The target is a DUF370 domain-containing protein from Mitsuokella: MFLHLGSGVSVRTKDVIAIHDYTLFAAGDGIDYFGRLKEKKKIVDVTGGEDEPKSLVLTADLAYLSILSATTLANRTRLAWDKG

The starting antibody Fv, with heavy (HC) and light (LC) chains each numbered sequentially: VH: QVQLPESGPRLVKPSETLSLTCSVSGESISYSYYLWTWIRQHPGKGLEWIGNIDYSGRTYYSPSLKTRLTISIDTSKNQFYLRLNSATAADTAVYYCARGRTLQKKGEVPGFGLDVWGQGTTVTVSS VL: DIVMTQSPLSLPVTPGEPASISCRSSQSDLSILLNQFLDWYLQKPGQSPQLLIYLIVLQSSGVPDRFSGSGSGTYFTLKISRVEAEDVGVYYCMQSLGGLATFGQGTKVEIK

Modelled complex:
């Protein structure tokens, strides 16, 4: 039901649109794509401010930067859905 | 202004090879974040992705066409090419080239968007 | 192979009213949430397709704000908040992953 992103922040798993590896936005056209995303969505930094993000979690209204890897969060999403 | 005109024979006989050229103008074909893409559209039908190629010659092909399909690139001519062997009437379609943009240049590409399209060229496969 | 299924396939509209088109991926593994690209294209009558929405939610350059994209799991939606006459044509979703891509079958939007 809920996906924990770190720092006490959680989102409903049904509201998760995509979980991106943050390195997709680090170079080339990914920098432009991240800038366009920032213009459209409010970015919520869940890293605590001191660590490099490892993932971006996209929801309908917000995008979250997390220190948890995209693979970790995707696996937790499967576990949350399995528990029902 | 980037343009992607398609060219090649408009009539192809059954069992012959369908060959098309996409000429890229307004930019270099060599940018590592681009996937140069072929798409087709059968008469009255939807879009079908055929395959793509990057600047280094790495290709990805539609599973349904893979055994007949070759996509190649010539960076010195700023062109990329489609060859589809053993043509049949089922290959009659409008063929588009398009520019795909991806976020990652190495390994498995995560995905891409087709942000520039050619005007399309009709190829008929008939006796 | 991934199949993208659009609904409806035909959508008659009245200008000024909202419209919604859906696209569902046959991929059932939640791992497709990772780094997924889902785009929307419009092919206006007699024209080449044009990119409307990329990365599920982002309008391409010059696309009006009345077009919006969303998704949940394997289900994706394109919404037009107020249809205009210039919005007629065939709308396609496309999912790409691992260098491969698949289009949906298209939704024809026309003035009734």
């Amino acid at each position: 039901m809920f996906l924990h992103l770190g720092s006490g922040v959680s989102v409903r798993t049904k509201d998760v649109i995509a979980i991106h590896d943050y390195t997709l936005f680090a170079a080339g056209d990914g920098i432009d794509y991240f800038g366009r995303l920032k213009e459209k969505k409010k970015i919520v930094d869940v890293t605590g401010g001191e660590d490099e993000p490892k993932s971006l979690v996209l929801t309908a209204d917000l995008a979250y930067l997390s220190i948890l890897s995209a693979t970790t969060l995707a696996n937790r999403t499967r576990l949350a859905w399995d528990k029902g | 202004q980037v343009q992607l005109p398609e060219s090649g024979p408009r009539l192809v006989k059954p069992s012959e090879t369908l060959s098309l050229t996409c000429s890229v103008s307004g930019e270099s074909i060599s940018y590592s974040y681009y996937l140069w893409t072929w798409i087709r559209q059968h008469p009255g039908k939807g879009l079908e992705w055929i395959g793509n190629i990057d600047y280094s010659g790495r290709t990805y092909y539609s599973p349904s066409l893979k055994t007949r399909l070759t996509i190649s690139i010539d960076t010195s001519k700023n062109q990329f090419y489609l060859r589809l062997n053993s043509a049949t009437a089922a290959d009659t379609a409008v063929y588009y080239c398009a520019r795909g943009r991806t976020l990652q240049k190495k390994g498995e590409v995560p995905g891409f968007g087709l942000d520039v399209w050619g005007q399309g060229t009709t190829v008929t496969v008939s006796s | 192979d991934i199949v993208m299924t659009q609904s409806p396939l035909s959508l008659p509209v009245t200008p000024g009213e909202p419209a919604s088109i859906s696209c569902r991926s046959s991929q059932s593994d939640l791992s497709i949430l990772l780094n997924q690209f889902l785009d929307w294209y419009l092919q206006k009558p007699g024209q080449s397709p044009q990119l409307l929405i990329y990365l599920i939610v982002l309008q391409s350059s010059g696309v009006p704000d009345r077009f919006s994209g969303s998704g949940s799991g394997t289900y994706f939606t394109l919404k037009i908040s107020r249809v205009e006459a210039e919005d007629v044509g065939v709308y396609y979703c496309m999912q790409s992953l691992g260098g491969l891509a698949t289009f949906g079958q298209g939704t024809k939007v026309e003035i009734k």

Nothing here was measured; all structures and binding effects are computational predictions.

## Candidate 1

Problem: The mutations are HC P to V at position 110, LC S to H at 31 and LC I to Y at 32. How does predicted binding compare with the start?

Solution: Far ahead, making this the running best. LC S31 had no steady contact, whereas H31 packs against target helix residues A74 and N75 and hydrogen-bonds to N75. LC Y32 newly grazes target R78 and W81, and HC V110 firms up a faint contact with target L24. The added reach probably helps, though no mutation is tested alone.

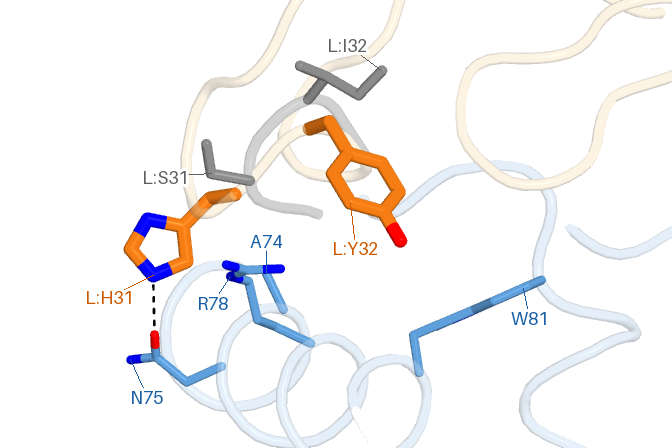
LC S31H and I32Y near target A74, N75, R78 and W81, with old side chains gray, new ones orange and target residues blue. Here and below, any dashes link polar atoms that lie close in one sampled model; only those that persist from model to model count as bonds in the text.

## Candidate 2

Problem: Should HC R to N at position 101, LC L to F at 34 and LC L to A at 58 leave predicted binding intact?

Solution: No, it becomes much worse, with no reliable pose. HC R101 formed salt bridges with target D29 and D32, which neutral asparagine cannot. LC L34 touched target A70, and LC L58 rested against target R36, L37 and K40, a span alanine probably cannot cover.

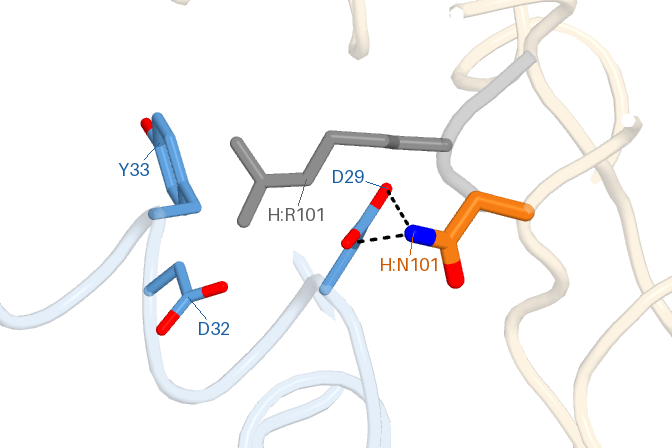
HC R101N with target D29, D32 and Y33.

## Candidate 3

Problem: Gain, loss or no change from HC R to L at position 101, HC K to R at 105, LC H to S at 31 and LC N to M at 35?

Solution: A large predicted loss. HC L101 touches target D29 but forms no salt bridge. LC S31 gives up target A74 and N75, and LC M35 loses hydrogen bonds to target I19 and D21. HC R105 preserves the salt bridge to target D21, so the damage likely lies elsewhere.

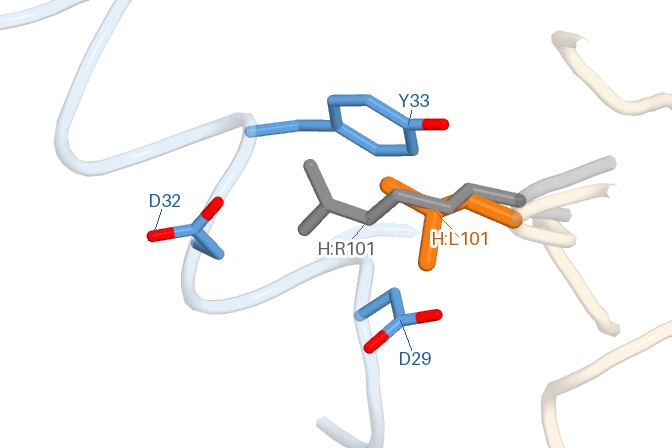
HC R101L with target D29, D32 and Y33.

## Candidate 4

Problem: Do HC Y to K at position 31, HC L to T at 103, HC Q to N at 104 and LC L to Y at 33 make a better predicted binder?

Solution: No, a far worse one, and the pose shifts. HC K31 loses the hydrogen bond to target D29, and the shorter HC T103 and N104 withdraw from target L24. LC Y33, perhaps too bulky, loses leucine's backbone pairing with target strand residue I19.

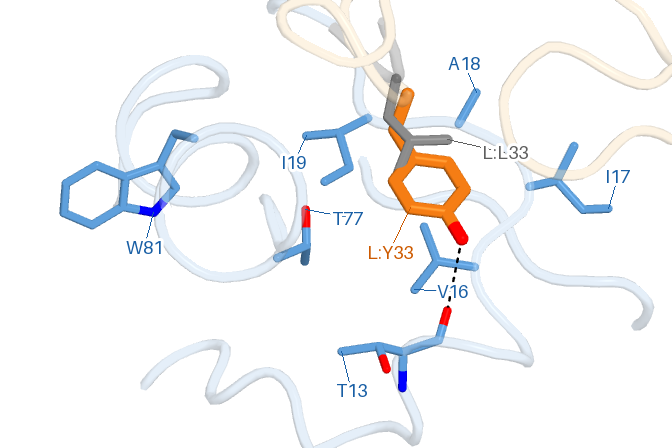
LC L33Y with target V16, I19, T77 and W81.

## Candidate 5

Problem: Do HC Y to L at position 33, LC L to I at 34, LC Y to F at 54 and LC S to L at 61 weaken predicted binding?

Solution: Yes, it is weaker. LC I34 adds target T71 and A74, LC F54 adds target R36, and LC position 61 still only brushes that arginine. However, HC L33 covers just target G28 where tyrosine spanned A27 to D29, and HC Y31 loses target D29. These losses may outweigh the added packing.

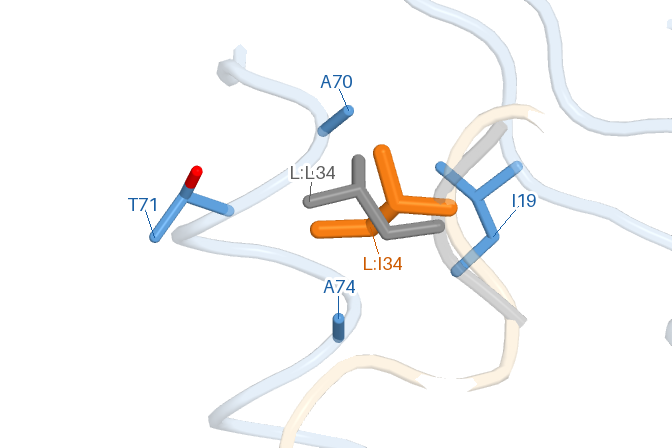
LC L34I with target A70, T71 and A74.

## Candidate 6

Problem: HC R to S at position 101, LC L to K at 30, LC L to T at 33 and LC F to H at 37: keep or toss?

Solution: Toss; predicted binding worsens. HC S101 offers target D29 a hydrogen bond in place of a salt bridge. LC K30 and T33 keep their backbone bonds but stop packing against target R78, I19 and T77, while LC H37 leaves target H20 and L24. Backbone bonds alone seem insufficient.

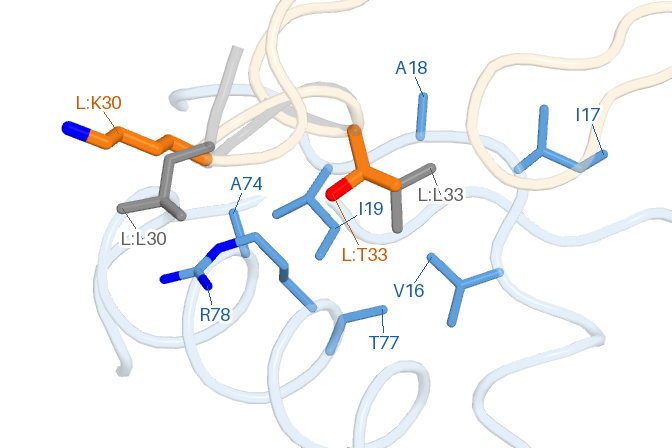
LC L33T and L30K with target I19, T77 and R78.

## Candidate 7

Problem: With HC L to D at position 103, LC L to N at 30 and LC L to F at 55, how does this candidate stack up against the running best?

Solution: Far behind in predicted binding, and its placement is uncertain. HC L103 lay against target L24 and Y33, an oily surface unlikely to welcome aspartate. LC N30 may lose packing on target R78, and LC F55 may crowd leucine's place among target H20, F25 and Y33.

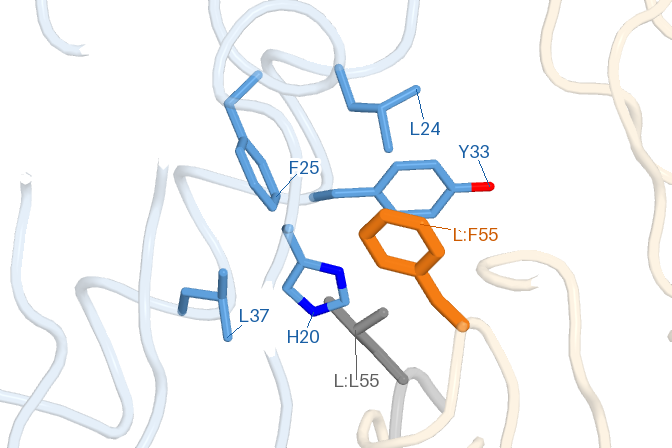
LC L55F with target H20, F25 and Y33.

## Candidate 8

Problem: Should I expect HC Y to L at position 31, HC K to H at 105, LC L to E at 58 and LC Q to R at 59 to change binding?

Solution: Yes, the prediction is much worse, without a dependable pose. HC L31 lacks a hydroxyl for target D29, and mostly neutral HC H105 is a poor partner for target D21. LC E58 puts charge beside target L37, while LC R59 may repel target K40, glutamine's hydrogen-bond partner.

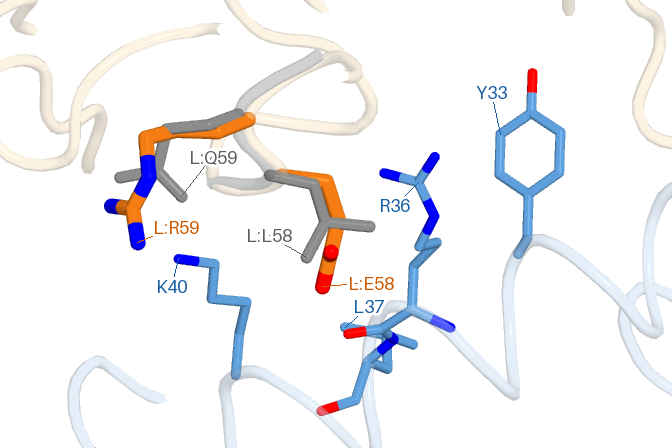
LC L58E and Q59R, laid onto the earlier design's pose, with target R36, L37 and K40.

## Candidate 9

Problem: Gain, loss or no change from HC Y to S at position 31, LC L to G at 33, LC L to I at 34 and LC N to S at 35?

Solution: A large predicted loss, with no trustworthy placement. LC L33 and N35 paired their backbones with target I19, and flexible glycine may loosen that pairing. The serines may be too short to reach target D29 and D21. LC I34 still packed in candidate 5, making it a less likely cause.

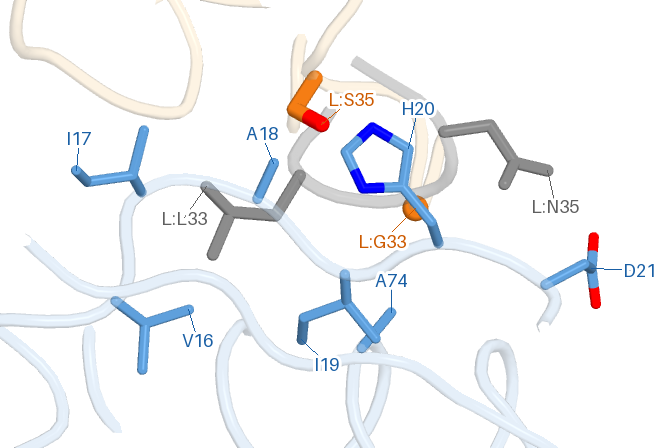
LC L33G and N35S, laid onto the earlier design's pose, with target I19, H20 and D21.

## Candidate 10

Problem: Do LC L to I at position 33, N to H at 35, Q to N at 36 and Q to H at 59 make a better predicted binder?

Solution: No, a worse one. LC I33 adds packing on target A74 and W81, and LC H59 retains the bond to target K40. But LC H35 has no steady contact, LC N36 loses a backbone bond to target H20, and LC H31 loses its bond to target N75. Packing apparently fails to repay those hydrogen bonds.

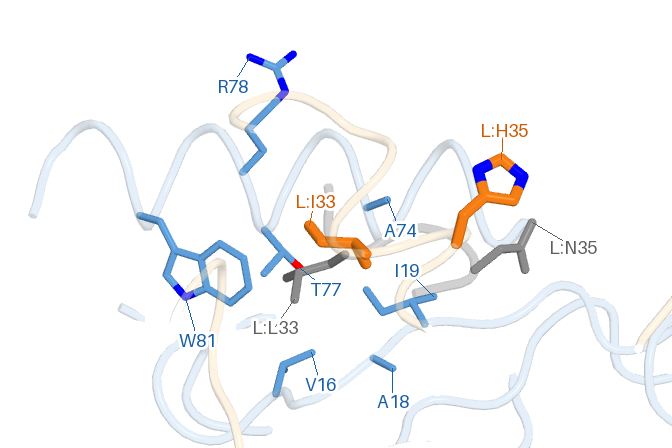
LC L33I and N35H with target I19, A74, T77 and W81.

## Candidate 11

Problem: Do LC V to I at position 57, L to H at 58 and S to A at 60 weaken predicted binding?

Solution: Yes, greatly, and no pose is convincing. LC V57 packed against target K41 and L58, while LC S60 only skimmed target R36. Those mutations are mild, so suspicion falls on LC H58, a polar ring where leucine met target L37.

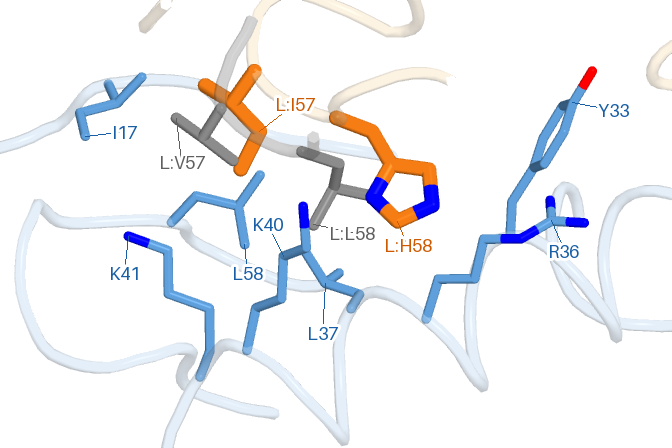
LC L58H and V57I with target L37, K40, K41 and L58.

## Candidate 12

Problem: HC S to N at position 30, HC G to A at 100, HC V to F at 110 and LC N to H at 35: keep or toss?

Solution: Keep; predicted binding improves, and this becomes the running best. LC H35 preserves bonds to the backbone of target I19 and D21, trading a side-chain bond to D21 for packing on target H20 and D21. It made no steady contact in candidate 10, so its surroundings seem to matter. HC F110 continues to cover target L24, and contacts cannot explain any effect of HC N30 or A100.

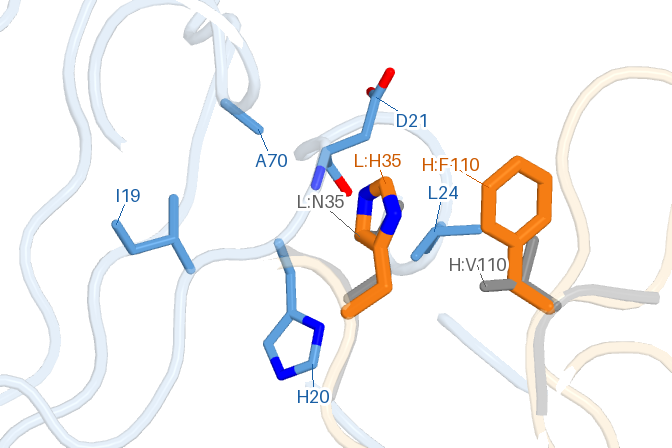
LC N35H and HC V110F with target I19, H20, D21 and L24.

## Candidate 13

Problem: With HC R to Y at position 101, LC L to R at 55 and LC L to Y at 58, where does predicted binding stand against the running best?

Solution: Far behind, with the pose unresolved. HC Y101 lacks the charge for target D29 and D32. LC R55 brings charge to nonpolar target F25 and Y33, and LC Y58 may fit poorly against target L37.

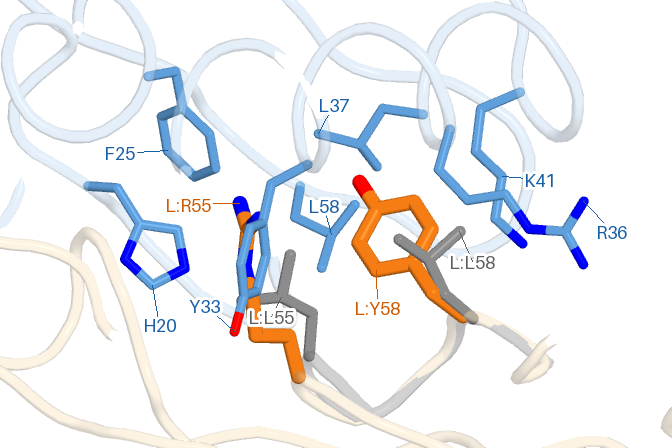
LC L58Y and L55R, laid onto the earlier design's pose, with target F25, Y33 and L37.

## Candidate 14

Problem: Should HC Y to H at position 33, HC Y to K at 34, LC L to I at 55 and LC L to K at 58 leave predicted binding intact?

Solution: No, it drops sharply, and no clear pose emerges. HC H33 offers less surface to target A27 through D29; HC Y34 only grazed D29. LC I55 changes the shape meeting target F25, and LC K58 may be repelled by target R36 and K40.

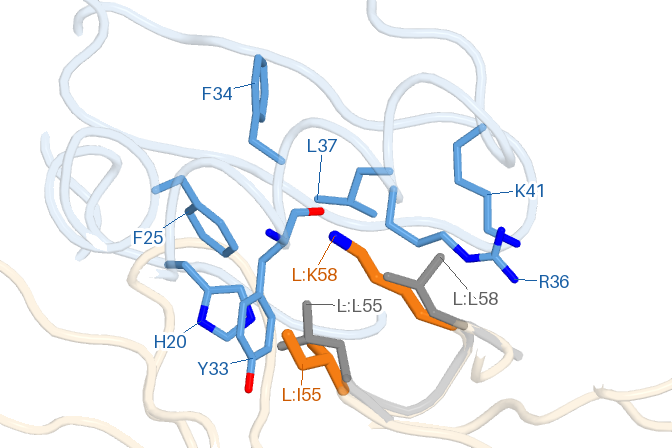
LC L58K and L55I, laid onto the earlier design's pose, with target F25, R36 and L37.

## Candidate 15

Problem: Gain, loss or no change from HC Y to L at position 31, LC L to P at 34 and LC S to A at 60?

Solution: A large predicted loss, without a credible pose. HC L31 cannot offer tyrosine's hydrogen bond to target D29, while LC S60 had little contact to lose. LC P34 replaces leucine against target A70 and A74 and may distort the neighbouring backbone pairing with target I19.

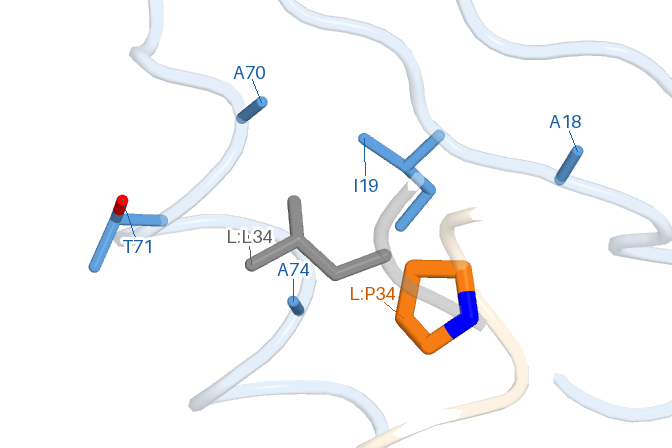
LC L34P with target I19, A70 and A74.

## What the predictions favor

Candidate 12, which carries forward candidate 1, is the overall best, with a confidently modelled interface and far better predicted binding than the start: VH: QVQLPESGPRLVKPSETLSLTCSVSGESINYSYYLWTWIRQHPGKGLEWIGNIDYSGRTYYSPSLKTRLTISIDTSKNQFYLRLNSATAADTAVYYCARARTLQKKGEVFGFGLDVWGQGTTVTVSS VL: DIVMTQSPLSLPVTPGEPASISCRSSQSDLHYLLHQFLDWYLQKPGQSPQLLIYLIVLQSSGVPDRFSGSGSGTYFTLKISRVEAEDVGVYYCMQSLGGLATFGQGTKVEIK

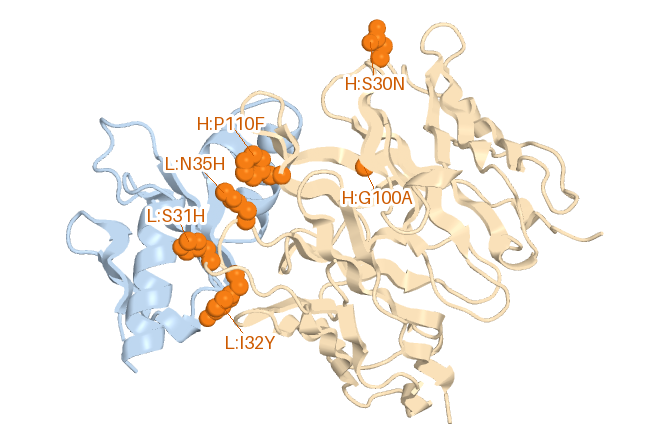
The final complex, with the target pale blue, the binder pale orange and side chains that differ from the start as orange spheres.

Mutations came in groups, so individual preferences are inferences. At the target's acidic residues, the predictions favor HC R101 for D29 and D32, tyrosines at HC 31 and 33 around D29, and a positive charge at HC 105 for D21.

They favor leucines at HC 103 and LC 55 against target F25 and Y33, leucine at LC 58 against target L37, and valine or phenylalanine at HC 110 over target L24. In the first LC loop, they favor L33 and H35 or N35 pairing with the target strand at I19, with H31 reaching target N75.

They disfavor removing the charge at HC 101, putting charge on the nonpolar patches, replacing LC L58, and adding glycine or proline beside the strand pairing.